# Fitting a nanobody to ribosomal protein L29

Our target is the 50S ribosomal protein L29 from Clostridiaceae, a component of the large ribosomal subunit. The site is mostly helical surface, with some loop near the start of the chain, and our binder is a nanobody.

Here is the target sequence: MKLTLQHIRNLNEQQWDRLKEITLLHTRLAKEHIDIFNTPGVELRKQELKRQIVALRSERDEILATAS

And here is the starting nanobody: QVQLVESGGGLVQAGGSLRLSCAASGYTSGIKPMGWFRQAPGKEREGVAAMNASGSATLYADSVKGRFTISRDKGKNTVYLQMDSLKPEDTATYYCAAVYNDRGGGLKEQWGQGTQVTVSS

Folding the sequences together gives this model.
Amino acid sequence: MKLTLQHIRNLNEQQWDRLKEITLLHTRLAKEHIDIFNTPGVELRKQELKRQIVALRSERDEILATAS
Amino acid sequence: QVQLVESGGGLVQAGGSLRLSCAASGYTSGIKPMGWFRQAPGKEREGVAAMNASGSATLYADSVKGRFTISRDKGKNTVYLQMDSLKPEDTATYYCAAVYNDRGGGLKEQWGQGTQVTVSS
């Protein structure tokens, strides 16, 4: 993710609020993925966590890309 | 005229910590979102962290998330960057930046002069 001065200038309050929420969700999911990484029998959960983390990053990048 | 002034850079061993400060001096057009950027020799300047005017929300580059913390003085154009668990890859000149209105009603990007951070292995 590339953070630029234009992002700082152009983000509105709703976008700032959503980015904060994405950060909190990403942190929670990343912590769970670490906690269960070596647990047997949870491969489907680990794959779901990876997919959700990638989706959150993509949404963050999309918000930053559309900020004008 | 607004001037942004960074301080707190220096030489530190890997795993160490530094705290950068940035304060606006002169006329400002209000309390603004502010950010930290860095540039290593031979590389393009990259965003590191940013905070909205109220201090309620932050953004971090993926490479520093969990190690760096941006904060600000409530109701002021002063921000800080707490840098923990520093790595040699963090070696760069660090700049703070914001966008302020000039007297003519336009917008002007303001950058500090930069402060050097060097992380030895």

Every structure and outcome we discuss is a model prediction rather than an experimental result. Residues are numbered sequentially along each chain, not by an antibody scheme.

At the start, the binder's framework and CDR3 loop gather around target Leu5, while CDR2 lies against target Leu3, Trp16 and Lys20. Each trial changes the best design so far, which we call the parent.

## Trial 1

We begin with Leu59→Val in CDR2, where leucine rests against target Leu3, Trp16 and Leu19. Computed against the parent, the change is flat for binding, and we leave it behind.

Valine keeps target Leu3 and Trp16 but loses Leu19. Meanwhile, binder Lys65 reaches target His26, and the backbone of binder Leu107 hydrogen-bonds to target Arg9. These gains may offset the loss.

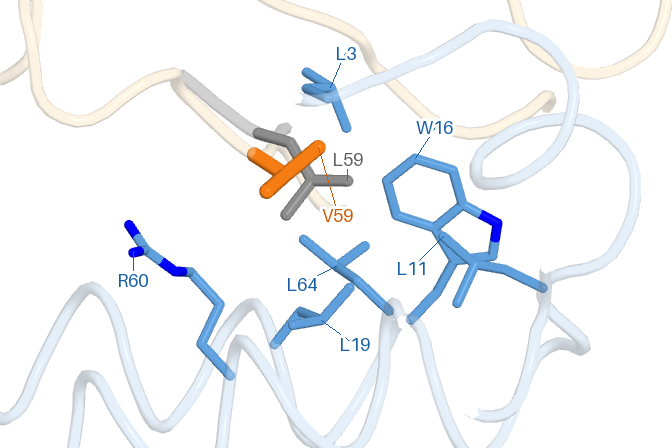
Leu59→Val near target Leu3, Trp16 and Leu19, with the old side chain gray, the new one orange and target residues blue. The close-ups each come from a single predicted structure, whose polar contacts are dashed; the discussion ignores those that don't recur across predictions.

## Trial 2

Next comes Pro33→Ala/Gly106→Val. The CDR1 proline grazes target Ile8 and Trp16, and the CDR3 glycine has no lasting contact. With these changes, binding should persist about unchanged, so the parent stays.

Alanine grazes the same residues and valine finds no steady partner, which may be why little happens.

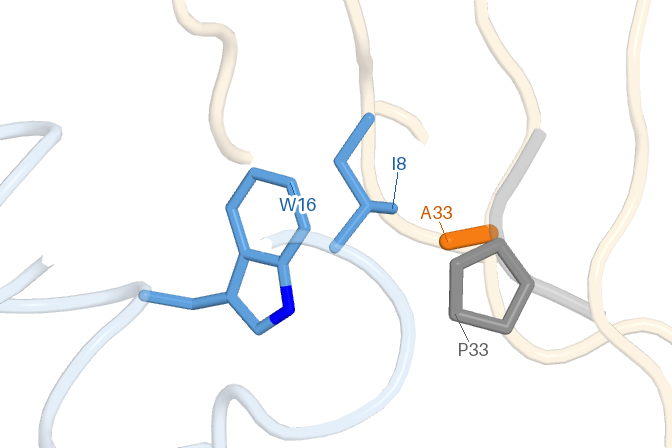
Pro33→Ala beside target Ile8 and Trp16.

## Trial 3

In CDR3 we have Leu107→Phe/Glu109→Leu. The original leucine lies against target Arg9, and the glutamate against target Leu5. The predicted effect on binding is a decrease, and we keep the parent.

Binder Leu109 still meets target Leu5, but the phenylalanine has no stable contact. Binder Val99 trades target Leu5 for Ile8, and binder Asp62 picks up target Met1. Lost packing could be the cost, as could removing a negative charge near an arginine.

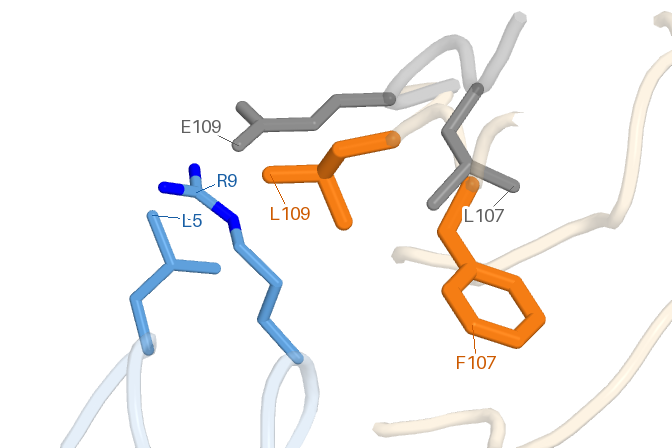
Leu107→Phe/Glu109→Leu near target Leu5 and Arg9, with the old binder laid onto the new pose.

## Trial 4

Now consider Thr58→Trp in CDR2, where threonine only brushes target Trp16 and Thr23. This change is predicted to favor complex formation, and we carry it forward.

Tryptophan settles against target Lys20, and binder Glu46 gains contact with target Lys2. Lysine has a long hydrocarbon stem beneath its charge, and a broad aromatic ring plausibly covers it better than threonine can.

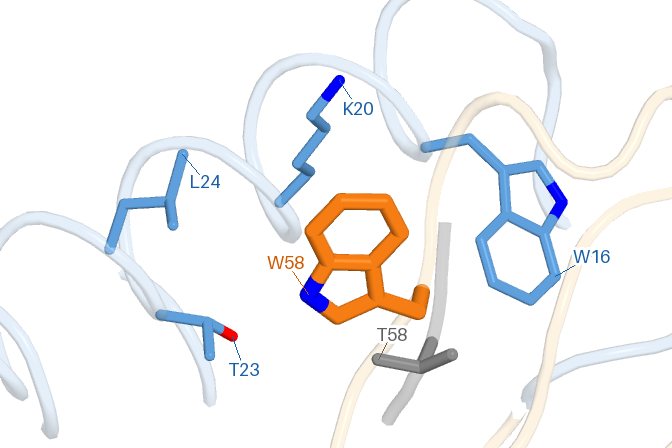
Thr58→Trp with target Trp16, Lys20 and Thr23.

## Trial 5

Ala57→Gln/Ala97→Met replaces a CDR2 alanine touching target Trp16 and Lys20, and a CDR3 alanine touching target Leu5. In the model, this pair within the binding region strongly disfavors binding. The parent stays.

The binder can no longer be placed reliably, so we cannot describe new contacts. Longer side chains may overcrowd one or both positions.

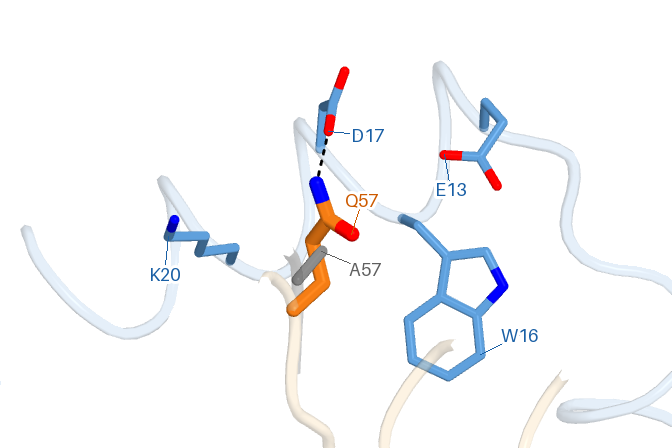
Ala57→Gln with target Glu13, Trp16, Asp17 and Lys20.

## Trial 6

Here we take Pro33→Gly/Ala57→Ser. In this parent, the proline rests on target Ile8, and the alanine on target Trp16 and Lys20. The pair is expected to make a tighter binder, which becomes our parent.

Serine keeps alanine's packing and adds a hydrogen bond to target Asp17. Glycine only skims target Ile8, which binder Val99 now contacts. Binder Ala50 gains target Leu3, while binder Glu46 loses target Lys2. A small hydroxyl suits a nearby carboxylate, and glycine may let the loop relax, but we cannot separate their contributions.

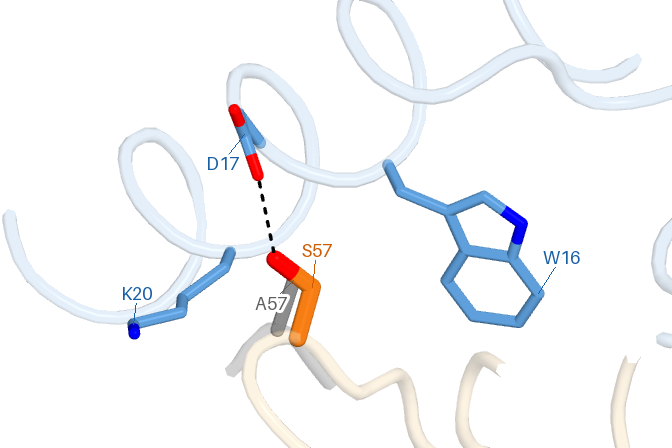
Ala57→Ser with target Trp16, Asp17 and Lys20.

## Trial 7

Both parts of Ala50→Trp/Ser56→Trp lie in CDR2. The alanine touches target Leu3, Ile8 and Trp16, and the serine's backbone hydrogen-bonds to target Lys20. Computed against the parent, the pair is strongly negative for binding, so we drop it.

The backbone bond survives, and binder Trp50 adds target Leu5, but binder Phe37 loses target Ile8. A bulky ring in an already packed spot may disturb its neighbors.

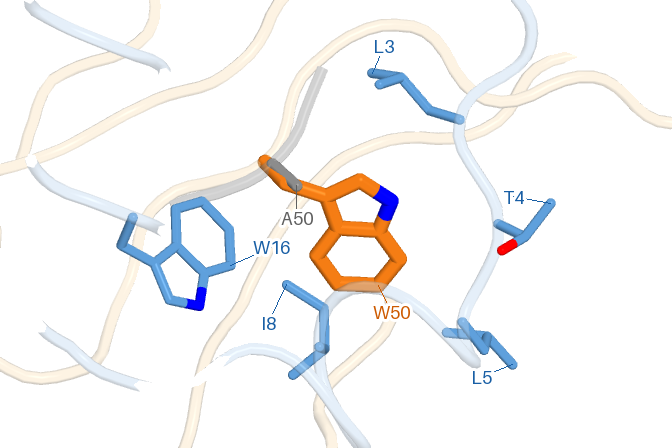
Ala50→Trp among target Leu3, Leu5, Ile8 and Trp16.

## Trial 8

With Ser57→Asn/Trp58→Tyr, we replace two residues lying against target Lys20. The serine also touches target Trp16 and bonds to target Asp17. When these changes are applied, predicted binding weakens sharply, and the parent stays.

Asparagine preserves serine's contacts, whereas tyrosine leaves target Lys20 and merely grazes target Trp16. Losing that aromatic cover is a plausible cause, although asparagine may also fit less comfortably.

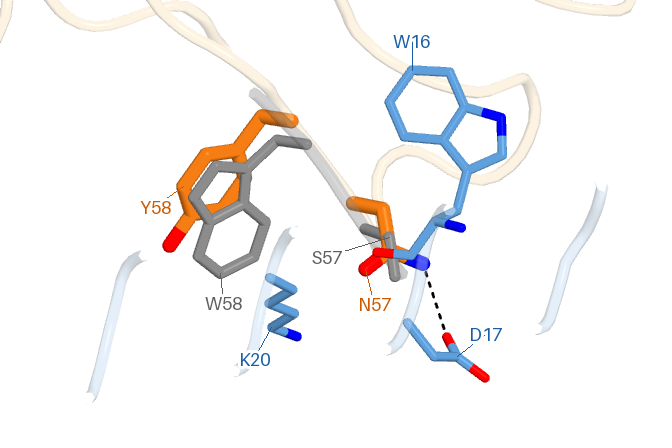
Ser57→Asn/Trp58→Tyr with target Trp16, Asp17 and Lys20.

## Trial 9

Val99→Ile adds one carbon to a CDR3 side chain touching target Leu5, Ile8 and Arg9. The computed change in binding is essentially none, so we retain valine.

Isoleucine meets the same residues. Both side chains are branched and hydrophobic, and they appear to do the same job.

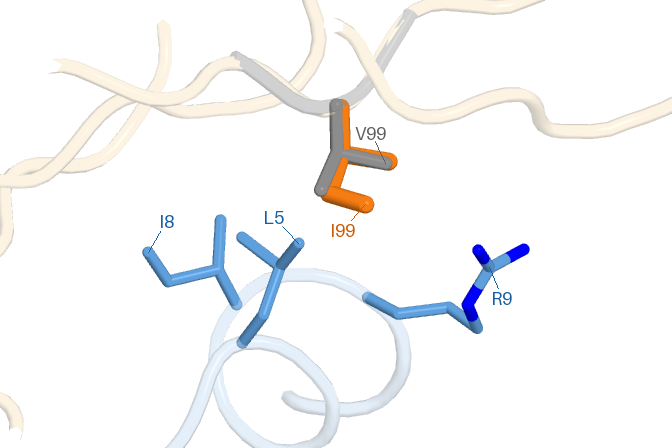
Val99→Ile with target Leu5, Ile8 and Arg9.

## Trial 10

Back in CDR2, we have Ala53→Gly/Leu59→Val. The alanine has no steady partner, and the leucine now touches target Leu3 and Trp16. The model suggests that this pair favors complex formation, and both changes go forward.

Valine contacts target Leu3 and Leu19. Binder Ala50 loses target Leu3, and binder Leu107 loses its backbone bond to target Arg9, so the contacts do not explain the gain. Remember that this valine alone is neutral in trial 1. The glycine's flexibility, the different parent or the combination could matter.

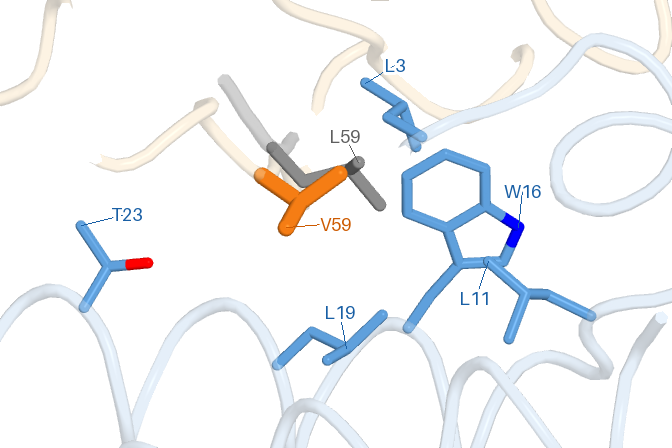
Leu59→Val with target Leu3, Trp16 and Leu19.

## Trial 11

Gly33→Val/Met51→Ala changes two lightly engaged residues: the glycine skims target Ile8, and the CDR2 methionine skims target Trp16. Within the binding region, this pair is predicted to disfavor binding strongly. We keep the parent.

Valine presses against target Ile8 and Trp16, while alanine remains marginal. Binder Phe37 and Ala50 both lose target Ile8, and binder Lys32 loses a hydrogen bond to the backbone of target Arg9. Valine may displace its neighbors, though removing methionine could also unsettle CDR2.

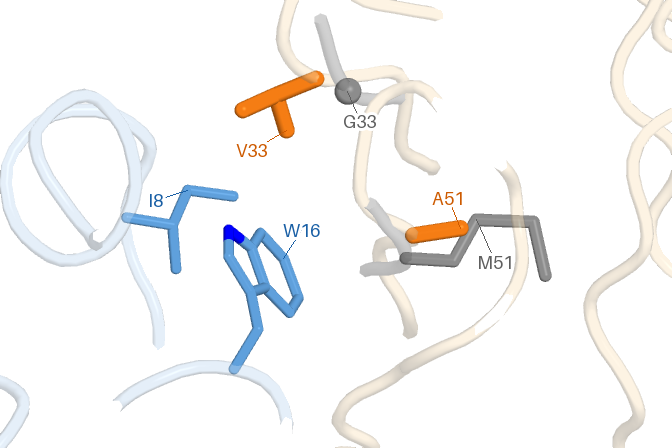
Gly33→Val/Met51→Ala beside target Ile8 and Trp16.

## Trial 12

Met51→Trp replaces that same methionine at the edge of target Trp16. Relative to the parent, we expect a looser binder, so methionine stays.

Tryptophan makes the same faint contact, leaving the result unexplained. Perhaps methionine supports the nanobody's own structure in a way that other sizes do not.

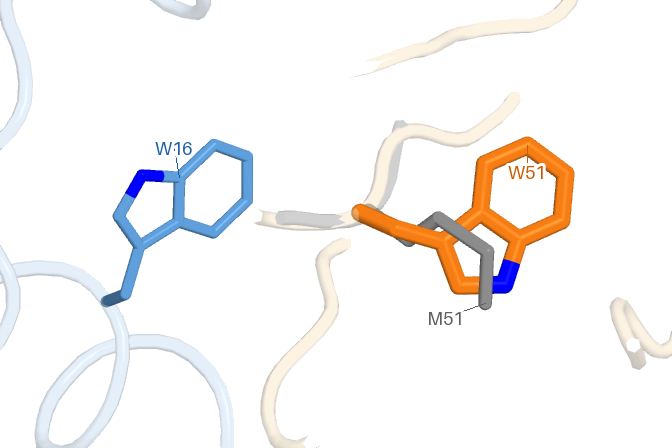
Met51→Trp beside target Trp16.

## Trial 13

We return to CDR3 with Val99→Phe/Glu109→Asp. The valine touches target Leu5, Ile8 and Arg9. The glutamate touches target Leu5 and, in this parent, forms a salt bridge with target Arg9. The modeled effect is a large decrease in binding, and neither change is kept.

Both new residues retain those partners, and binder Val59 gains target Trp16. However, binder Lys32 and Leu107 lose their hold on target Arg9, and binder Ala50 loses target Trp16. Accommodating a larger ring, a shorter acid or both may shift the surrounding interface.

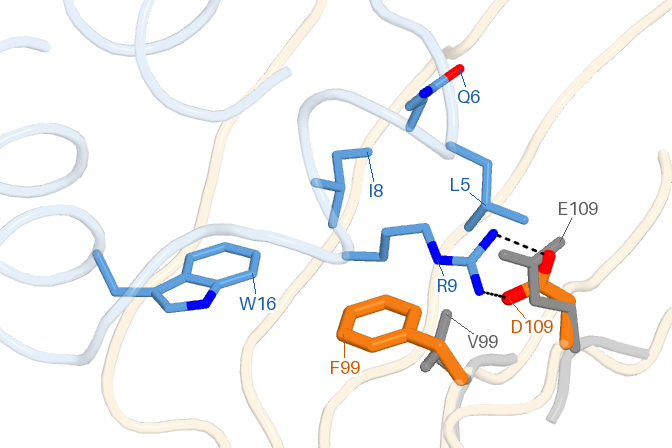
Val99→Phe/Glu109→Asp with target Leu5, Ile8 and Arg9.

## Trial 14

Asn52→Phe changes a CDR2 residue that hydrogen-bonds to target Glu13 and leans on target Trp16. It is predicted to disfavor complex formation strongly, so the parent stays.

Phenylalanine touches both residues but cannot make that hydrogen bond. Binder Val59 trades target Leu19 for Trp16, and binder Leu107 and Glu109 gain hydrogen bonds to target Arg9 and Gln6, respectively. The likely cost is giving a carboxylate a nonpolar neighbor in place of a polar partner.

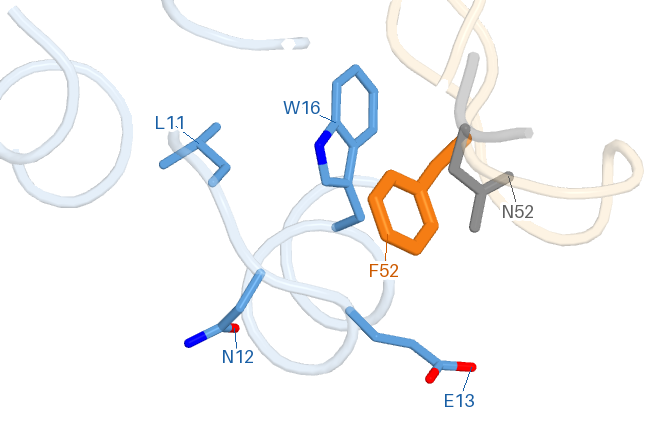
Asn52→Phe with target Glu13 and Trp16.

## Trial 15

Now take Gly33→Asn/Leu107→Ser. The glycine brushes target Ile8, and the leucine lies along target Arg9. The computed change in binding is a steep decrease, and we discard the pair.

Asparagine contacts target Ile8 and Trp16 and bonds to the former's backbone, while binder Val59 and Lys65 gain packing. Yet serine scarcely reaches target Arg9, and binder Lys32 again loses its bond there. Either change could hurt by loosening the grip on that arginine.

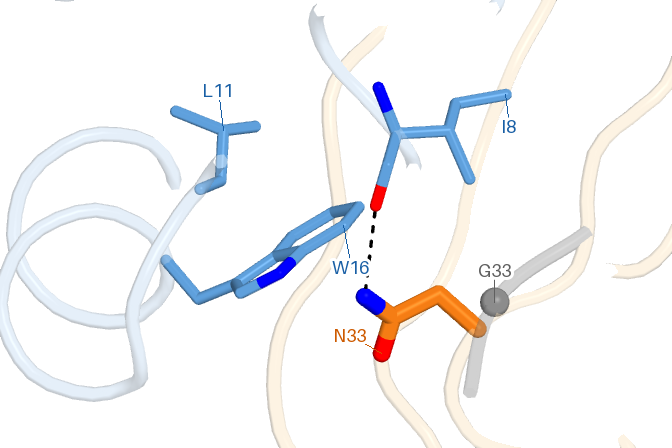
Gly33→Asn with target Ile8, Leu11 and Trp16.

## Trial 16

Gly33→Glu changes only the glycine beside target Ile8. According to the model, it likely disfavors complex formation, so glycine stays.

Glutamate lies against target Ile8 and Trp16, and binder Glu46, Val59 and Tyr60 gain contacts. But binder Lys32 loses its bond to target Arg9, binder Ala50 loses target Trp16, and binder Val99 loses target Ile8. That bond disappears with valine, asparagine and glutamate alike, suggesting that side chains this large push the loop out of position.

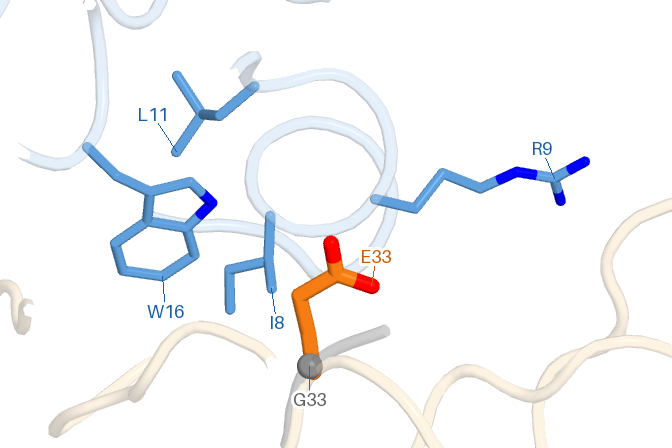
Gly33→Glu with target Ile8, Arg9 and Trp16.

## Trial 17

Gly35→Pro replaces another CDR1 glycine in faint contact with target Ile8. At this spot in the binding region, the change is predicted to disfavor binding, and we keep the parent.

Proline now rests on target Ile8, and binder Lys65 reaches target Thr23 and His26. However, binder Phe37 loses target Ile8, and binder Ser57 loses target Lys20. The rigid ring may distort the backbone or crowd the phenylalanine.

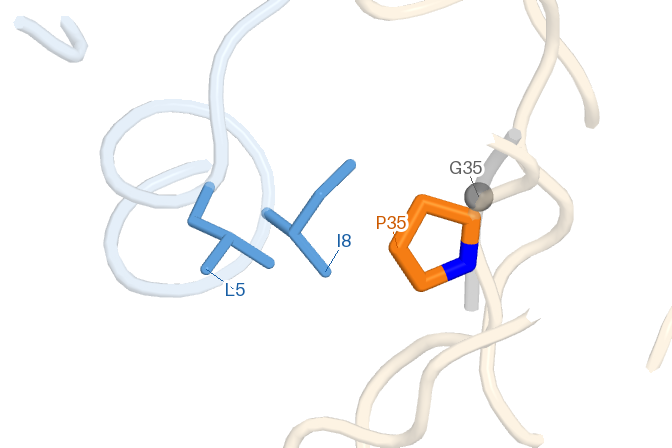
Gly35→Pro beside target Leu5 and Ile8.

## What this target wants from a binder

The overall best design comes from trial 10 and carries Pro33→Gly/Ala53→Gly/Ala57→Ser/Thr58→Trp/Leu59→Val. Its predicted binding is far better than the starting design's, and its interface is modeled with confidence.

Here is its sequence: QVQLVESGGGLVQAGGSLRLSCAASGYTSGIKGMGWFRQAPGKEREGVAAMNGSGSSWVYADSVKGRFTISRDKGKNTVYLQMDSLKPEDTATYYCAAVYNDRGGGLKEQWGQGTQVTVSS

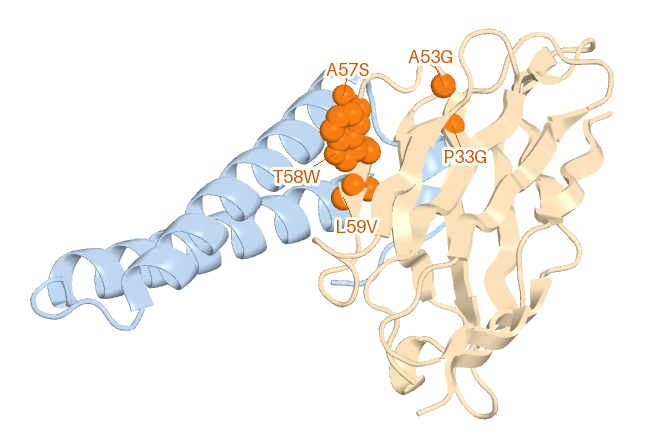
The whole final complex, with the target pale blue, the binder pale orange and side chains that differ from the start as orange spheres.

The predictions favor a closely fitted, largely hydrophobic center. Binder Phe37, Ala97, Val99 and Trp111 surround target Leu5, binder Ala50 meets target Ile8 and Trp16, and binder Val59 covers target Leu3 and Leu19. Aliphatic side chains suit binder positions 59 and 99, with some latitude in size.

Around that center, they favor a broad ring at binder position 58 against target Lys20, and compact polar residues, binder Asn52 and Ser57, facing target Glu13 and Asp17. Target Arg9 is held by packing from binder Leu107, a salt bridge from binder Glu109 and a hydrogen bond from binder Lys32. In the framework, Gly47 pairs backbones with target Leu3, while acidic Glu44 meets target Lys2 and acidic Asp62 meets target Arg57 and Arg60.

The predictions also favor keeping glycine at binder positions 33 and 35, and avoiding tryptophan at 51 and phenylalanine at 52. Bulk at 50, 57, 97 and 99 looks risky too, although that evidence comes from paired changes. Throughout, they suggest weighing each new contact against what its neighbors lose.